Mutating an antibody Fv against a yeast Myb-like domain

The target is the Myb-like domain of the Negative RAS protein regulator protein from Saccharomyces cerevisiae: SARQIRKKWKEPEDIAFITTIMNNSQLLTFVEYFKPMKNFWKKISKILFQQYGYERNSRQCHDRFKVLY

The starting Fv is: VH: EVQLVQSGAEVKKPGESLKISCKGSGYNFTDHIHGWVRQMPGKGLEWMGLIYPDEDYIEYSPSFQGQVTISADKSITTAYLQWSSLKASDTAMYYCARTESPKSPSYASWGQGTLVTVSS VL: DIVMTQTPLSSPVTLGQPASISCRSSQSLVDIFGKIHLSWLQQRPGQPPRLLIYEASNRASGVPDRFSGSGAGTDFTLKISRVEAEDVGVYYCMQSRKPPFTFGGGTKVEIK

This is the structural model for those sequences.
Amino acid sequence: SARQIRKKWKEPEDIAFITTIMNNSQLLTFVEYFKPMKNFWKKISKILFQQYGYERNSRQCHDRFKVLY
Amino acid sequence: EVQLVQSGAEVKKPGESLKISCKGSGYNFTDHIHGWVRQMPGKGLEWMGLIYPDEDYIEYSPSFQGQVTISADKSITTAYLQWSSLKASDTAMYYCARTESPKSPSYASWGQGTLVTVSS
Amino acid sequence: DIVMTQTPLSSPVTLGQPASISCRSSQSLVDIFGKIHLSWLQQRPGQPPRLLIYEASNRASGVPDRFSGSGAGTDFTLKISRVEAEDVGVYYCMQSRKPPFTFGGGTKVEIK
Repeated sequence: SARQIRKKWKEPEDIAFITTIMNNSQLLTFVEYFKPMKNFWKKISKILFQQYGYERNSRQCHDRFKVLY
Repeated sequence: EVQLVQSGAEVKKPGESLKISCKGSGYNFTDHIHGWVRQMPGKGLEWMGLIYPDEDYIEYSPSFQGQVTISADKSITTAYLQWSSLKASDTAMYYCARTESPKSPSYASWGQGTLVTVSS
Repeated sequence: DIVMTQTPLSSPVTLGQPASISCRSSQSLVDIFGKIHLSWLQQRPGQPPRLLIYEASNRASGVPDRFSGSGAGTDFTLKISRVEAEDVGVYYCMQSRKPPFTFGGGTKVEIK
């Protein structure tokens, strides 16, 4: 697929993403019931890159969460 | 070793201001949610609100919104609870508590409590 | 607000006998990952609260195995299989599913 088109989230990346969110679940209530914390998705993005090597910015992470949940 | 050490007991008069503290050590202060819990004499526990220092995010219980101010100073790993004008009904034990880890929302570590007595 | 209804209010128990404490929430405490945001706290006389059980059924570090939690959704139980003298105190359930976070009214466990 073209690199300028949105990169698809493949299963290993989704697992890493979901695992990362679960490992920060103290914040989950606020993501679900209140406007997401400013830096929450930046934190998820940083961990995703640092621990798994996936390059997803905070907006991409937030958008994926909305798709999955 | 994780520790939450609260400031000492306070005896105050109605109308005075007060700021009590909760110093955390033995963990990364900004990674955890810190909550404040009131226990009036002989009564149960009441959640007052919380702070997530990493984002300076503060959430108040509606019962305490506008009644207290929650804050933190990350440079000294300390959370605060303050009143601009104390009332006799603020007489209570006040606890700070910290979530167990970034992945657990339960309050696992508790301070020793700060007794606040407000009387004429 | 999620209302936490805790029974009984007082549980006098003969030393070595079991105790059972019930907590019911007005709304489900289960999140989108299936995690249950229900905790049990113990407050011994003159002491701060102590976490006993998190996520409905997991014992916190250092908590004896005579303490067990169970339940799902909205109905939860804390059991002490054999009450010891050190178990005297007030027990609270707490939900952290939806702000404002709320506690049950407490159950006083005492030796009769």

Antibody residues are labelled HC (heavy chain) or LC (light chain), and unlabelled residues belong to the target. Numbering is sequential along each chain, not by an antibody scheme. All structures and changes in binding here come from computation, not experiment.

The site is mostly helical. CDR-H1 and CDR-H3 hydrogen bond to the polar stretch at S25 and Q26, while CDR-H2 covers L27, F30 and M37 and reaches the backbone of K38 to F40. CDR-L1 meets a hydrophobic patch including I21, M22, L28, F65 and Y69, and CDR-L3 lies along T29 to Y33. Each step starts from the best design so far, called the parent sequence.

Step 1 combines HC Y57L and HC K103Y. The original tyrosine rests on F30 and M37, and the lysine touches N23 while its backbone bonds to S25. The pair is predicted to be harmless, and the parent sequence stays. Leucine keeps the same hydrophobic partners, and the new tyrosine preserves the lysine's contacts while adding N24, which may be why little changes.

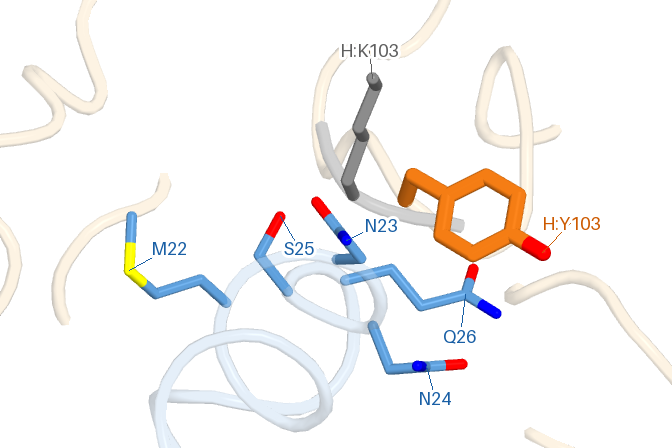
HC K103Y beside target M22 to Q26, with the old side chain gray, the new one orange and target residues blue. Throughout, dashed lines are the polar contacts of just the one model drawn; only those that persist from model to model count as bonds in the text.

Step 2 pairs HC P102N with HC K103Y. The proline makes main-chain hydrogen bonds with S25 and Q26, and the lysine contacts N23 and S25. This design comes out ahead in the prediction and becomes the parent sequence. HC N102 only grazes the target, but HC Y103 now bonds backbone to backbone with Q26. Removing proline may let the loop settle differently, though neither mutation is tested alone.

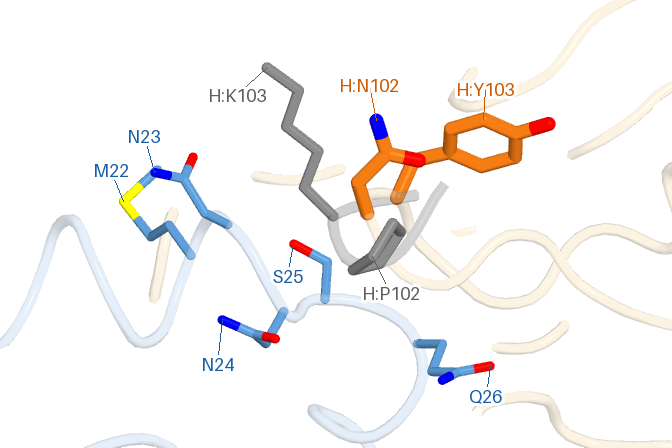
HC P102N and HC K103Y with target M22 to Q26.

Step 3 makes HC S101N, HC N102S and HC Y103M. The serine's backbone bonds to S25 and Q26, the tyrosine's to Q26, and the asparagine brushes M22, N23 and S25. The result is probably inferior by the score and is dropped. Those backbone bonds survive, while LC F33 loses Y69; nothing clearly explains a decline.

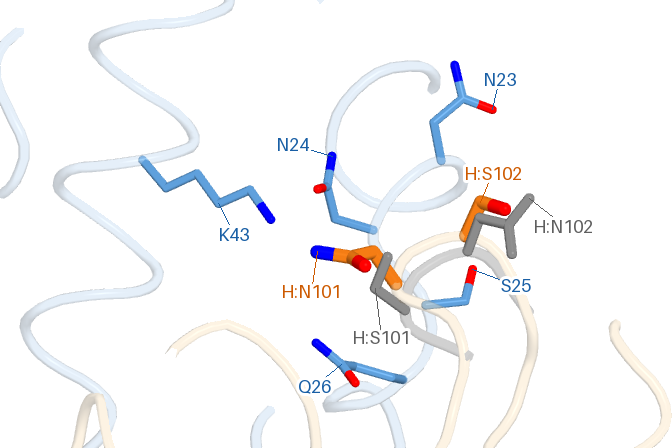
HC S101N and HC N102S with target N23 to Q26 and K43.

Step 4 tries HC I33N, HC Y52F and LC K98V. The isoleucine touches Q26 and L27, the tyrosine L27, and the lysine Y33. Together they are predicted to diminish binding. Phenylalanine keeps L27, but asparagine and valine make only glancing contact, and HC T99 loses its hydrogen bond to Q26. A looser fit around Q26 is a plausible cause.

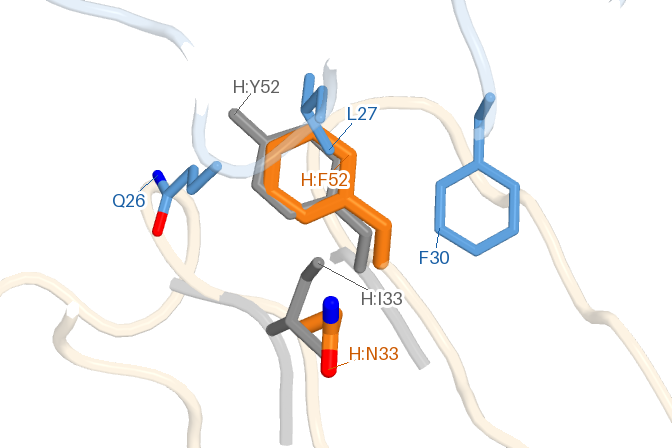
HC I33N and HC Y52F with target Q26, L27 and F30.

Step 5 introduces HC I33Y, HC E55F and HC P105H. The isoleucine and proline both meet Q26, while the glutamate accepts hydrogen bonds from the backbone of K38, N39 and F40. The variant comes out far behind in the prediction. Its placement is too uncertain to read contacts from, though the bulky rings may simply not fit.

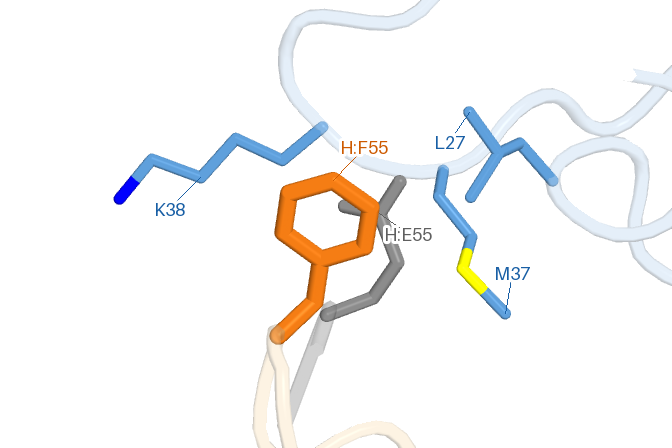
HC E55F with target L27, M37 and K38, the old binder overlaid on the new pose.

Step 6 brings HC H32N, HC P105T and LC I32M. The histidine skims Q26, the proline leans on it, and the isoleucine touches E32, F65 and Y69. This Fv is predicted to bind more weakly. Each replacement keeps its partners, but HC I33 loses Q26 and LC F33 loses I18, so the cost may be indirect.

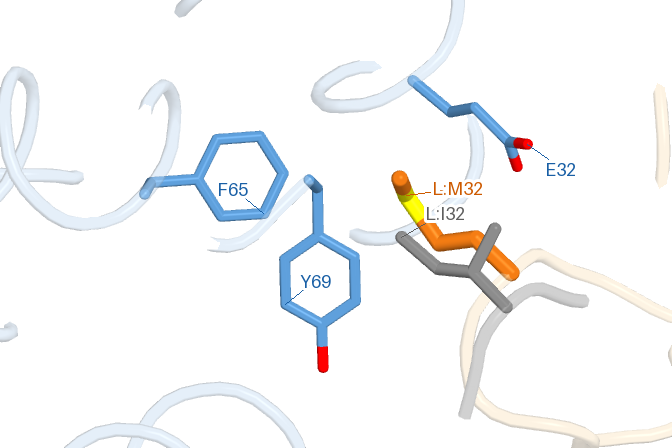
LC I32M with target E32, F65 and Y69.

Step 7 combines HC Y52F, where tyrosine touches L27, with LC I32F, where isoleucine meets E32, F65 and Y69. The combination is predicted to be harmful. HC F52 shifts to Q26, LC F32 trades E32 for V31, and HC I33 loses Q26 and L27. That disturbance on the heavy-chain side could be responsible.

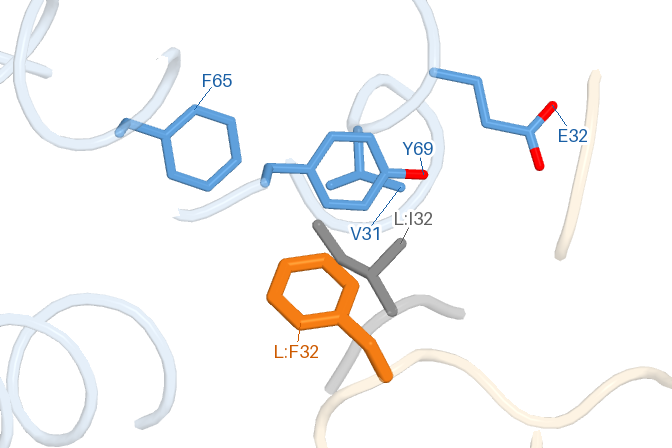
LC I32F with target V31, E32, F65 and Y69.

Step 8 changes CDR-H2 with HC L50F, HC Y52S and HC E55W. The old residues contact F30, L27 and the M37 to F40 stretch, respectively. By the score, the design is far inferior. No reliable binding arrangement emerges, so crowding by the new rings and lost cover over L27 are only guesses.

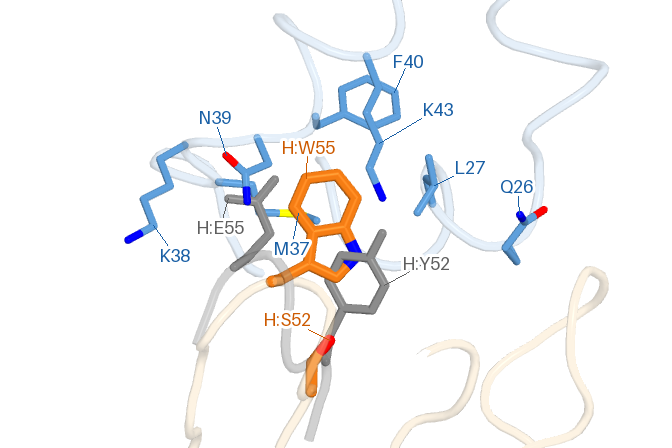
HC E55W and HC Y52S with target Q26, L27, M37 to F40 and K43.

Step 9 makes HC S101N, HC Y103M and LC H37N. The serine and tyrosine both form main-chain bonds with Q26, and the histidine just reaches T29. This comes out slightly ahead in the prediction and is the new parent sequence. HC N101 rests against Q26, HC M103 keeps the backbone bond, and LC N37 has no stable target contact. The contacts do not explain the small gain.

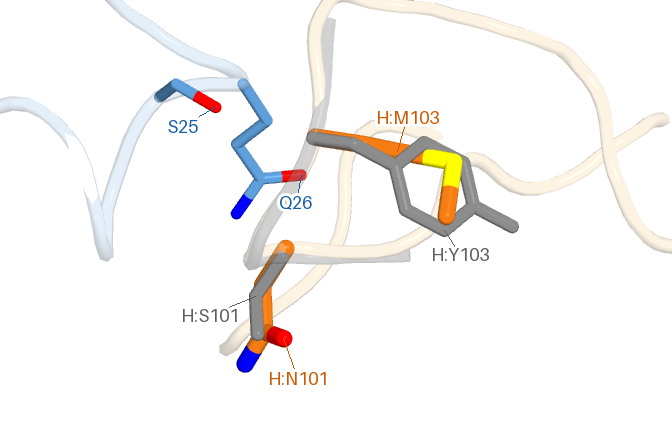
HC S101N and HC Y103M with target S25 and Q26.

Step 10 tries HC N102S and HC P105L. The asparagine lightly touches M22, N23 and S25, and the proline sits against Q26. Binding is predicted to diminish. HC L105 contacts F30 instead, and HC M103 loses its backbone bond to Q26 as HC N101 gains one, suggesting a less favorable seating of the loop.

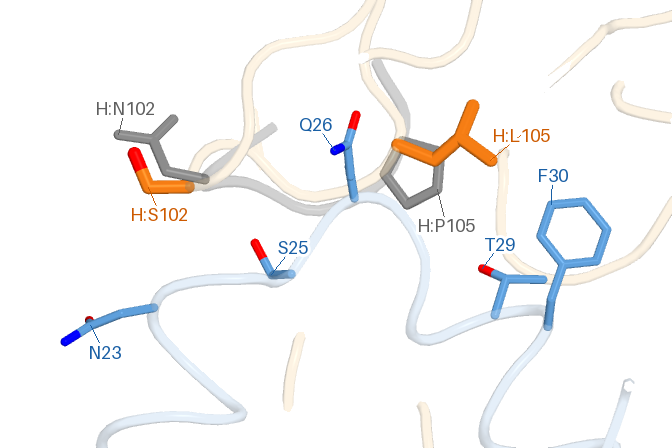
HC P105L and HC N102S with target N23, S25, Q26, T29 and F30.

Step 11 pairs HC H32S with HC P105T, both at Q26, which the histidine hardly reaches. The prediction is about level, so the parent sequence stands. Threonine hydrogen bonds to the Q26 backbone, while HC I33 and HC M103 lose their bonds to that residue. The gains and losses may cancel.

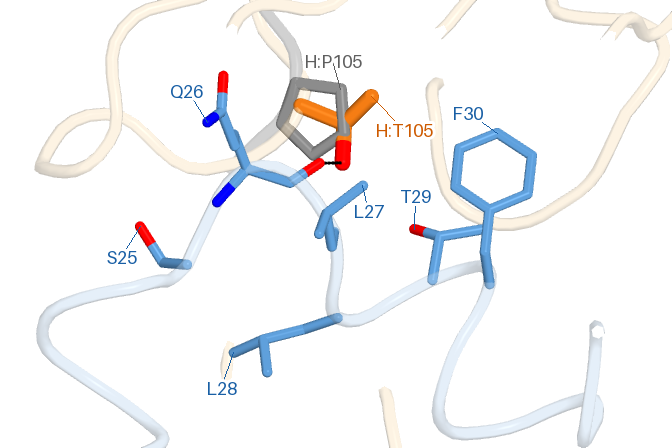
HC P105T with target S25 to F30.

Step 12 introduces HC Y57E and LC F33M. The tyrosine covers F30, K35 and M37, and the phenylalanine nestles among I18, I21, M22, L28 and F65. This design is inferior by the score. Glutamate moves to F34 and P36, and methionine gives up I18 and M22 while gaining Y69. Poorer coverage of hydrophobic surface, at either site, is the likely reason.

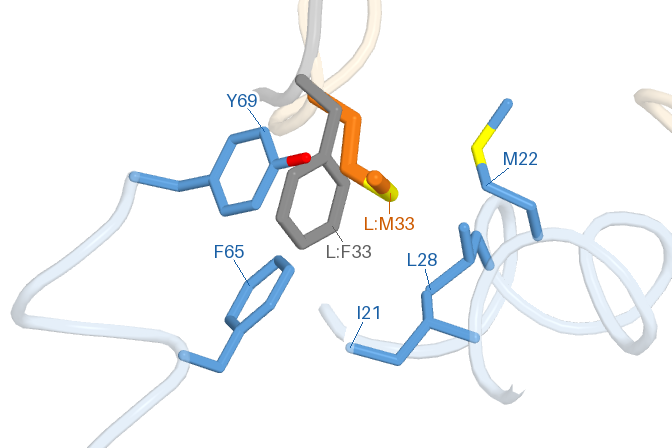
LC F33M with target I21, M22, L28, F65 and Y69, the old binder overlaid on the new pose.

Step 13 makes HC E55M and LC F101M. The glutamate bonds to the K38 to F40 backbone, and the phenylalanine touches T29 and F30. The mutations are predicted to be harmless but are not kept. HC M55 lies against N39 and K43 without those bonds, and LC M101 retains F30. A new hydrogen bond from HC Y52 and a salt bridge from HC D54, both to K43, may compensate.

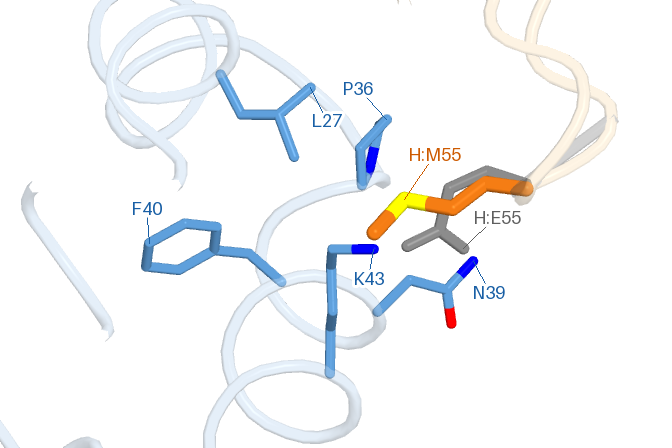
HC E55M with target L27, P36, N39, F40 and K43, the old binder overlaid on the new pose.

Step 14 combines HC N101M and LC I32F. The asparagine touches Q26, and the isoleucine E32, F65 and Y69. The Fv is predicted to bind far more tightly and becomes the parent sequence. HC M101 makes main-chain bonds with S25 and Q26, while LC F32 keeps the old partners and adds L68 and a backbone bond to E32. The larger ring plausibly fills the patch better, but it also appears in the unsuccessful step 7, so it cannot take sole credit.

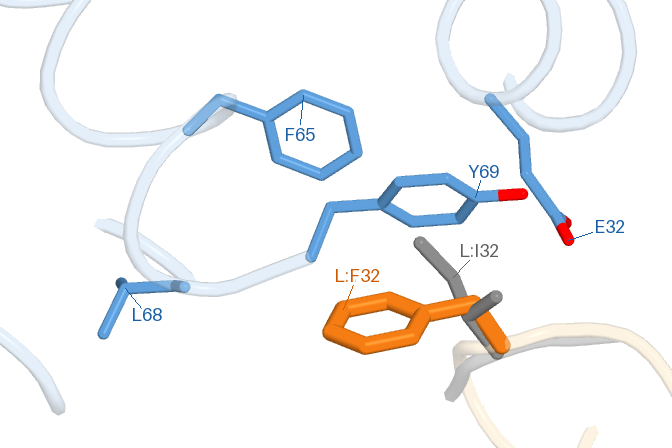
LC I32F with target E32, F65, L68 and Y69.

Step 15 tries HC I33V and LC F32Y. The isoleucine now contacts Q26, L27 and F30, and the phenylalanine E32, F65, L68 and Y69. The score is essentially unchanged, and the parent sequence remains. Valine holds only Q26, backbone bond included, and tyrosine hydrogen bonds to the L68 backbone. These conservative swaps seem to preserve enough of the fit.

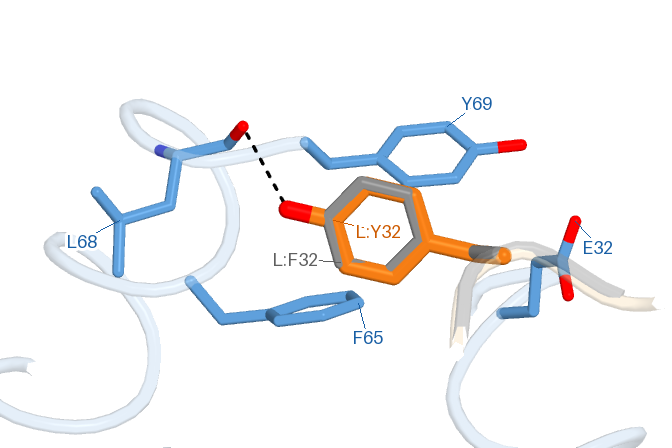
LC F32Y with target E32, F65, L68 and Y69.

Step 16 makes HC H32T, HC I33Q and HC E55D. The histidine grazes Q26, the isoleucine meets Q26, L27 and F30, and the glutamate spans M37 to F40. The set is predicted to be very harmful. The modelled complex is too uncertain to interpret, though a polar residue beside L27 and a shorter reach toward F40 are both suspects.

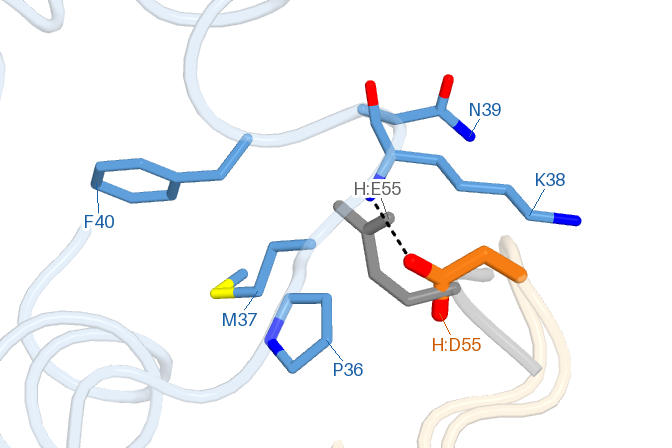
HC E55D with target P36 to F40.

The best design is that of step 14, carrying HC S101M, HC P102N, HC K103M, LC I32F and LC H37N. It is far superior to the start by the score, with a confidently predicted interface: VH: EVQLVQSGAEVKKPGESLKISCKGSGYNFTDHIHGWVRQMPGKGLEWMGLIYPDEDYIEYSPSFQGQVTISADKSITTAYLQWSSLKASDTAMYYCARTEMNMSPSYASWGQGTLVTVSS VL: DIVMTQTPLSSPVTLGQPASISCRSSQSLVDFFGKINLSWLQQRPGQPPRLLIYEASNRASGVPDRFSGSGAGTDFTLKISRVEAEDVGVYYCMQSRKPPFTFGGGTKVEIK

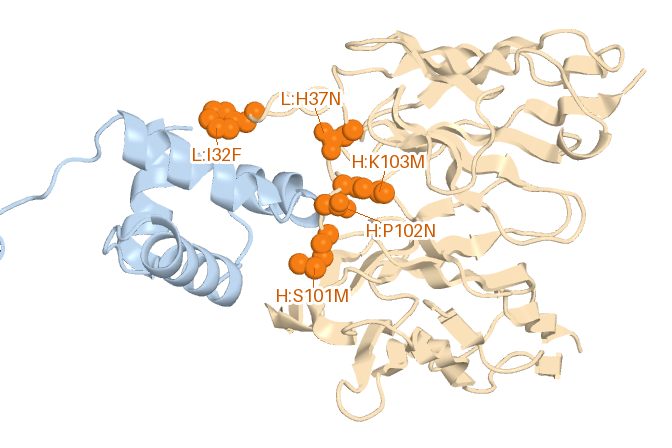
The final complex, with the target pale blue, the binder pale orange and side chains that differ from the start as orange spheres.

The predictions favor a binder that surrounds Q26, using HC I33, HC T99, HC P105 and the backbone of HC 101 and HC 103. Several side chains support those CDR-H3 backbone bonds, so loop shape may matter more than residue identity. They also favor aromatics at LC 32 and LC 33 for the patch around L28 and F65, and hydrophobic cover for L27, F30 and M37 from HC L50, HC Y52, HC Y57 and LC F101. Leucine at HC 57 and methionine at LC 101 appear tolerable. Complementary charges complete the modelled interface: HC D31 and HC D54 with K43, HC E59 with K35, and LC R97 with E32.

Because mutations always come in groups, what to avoid is less certain. The predictions prefer isoleucine or valine at HC 33 to polar or aromatic residues, and a long, flexible glutamate or methionine at HC 55 to a ring or aspartate. Designs that replace HC Y52, or that put a charge at HC 57 while removing the ring at LC 33, also come out behind.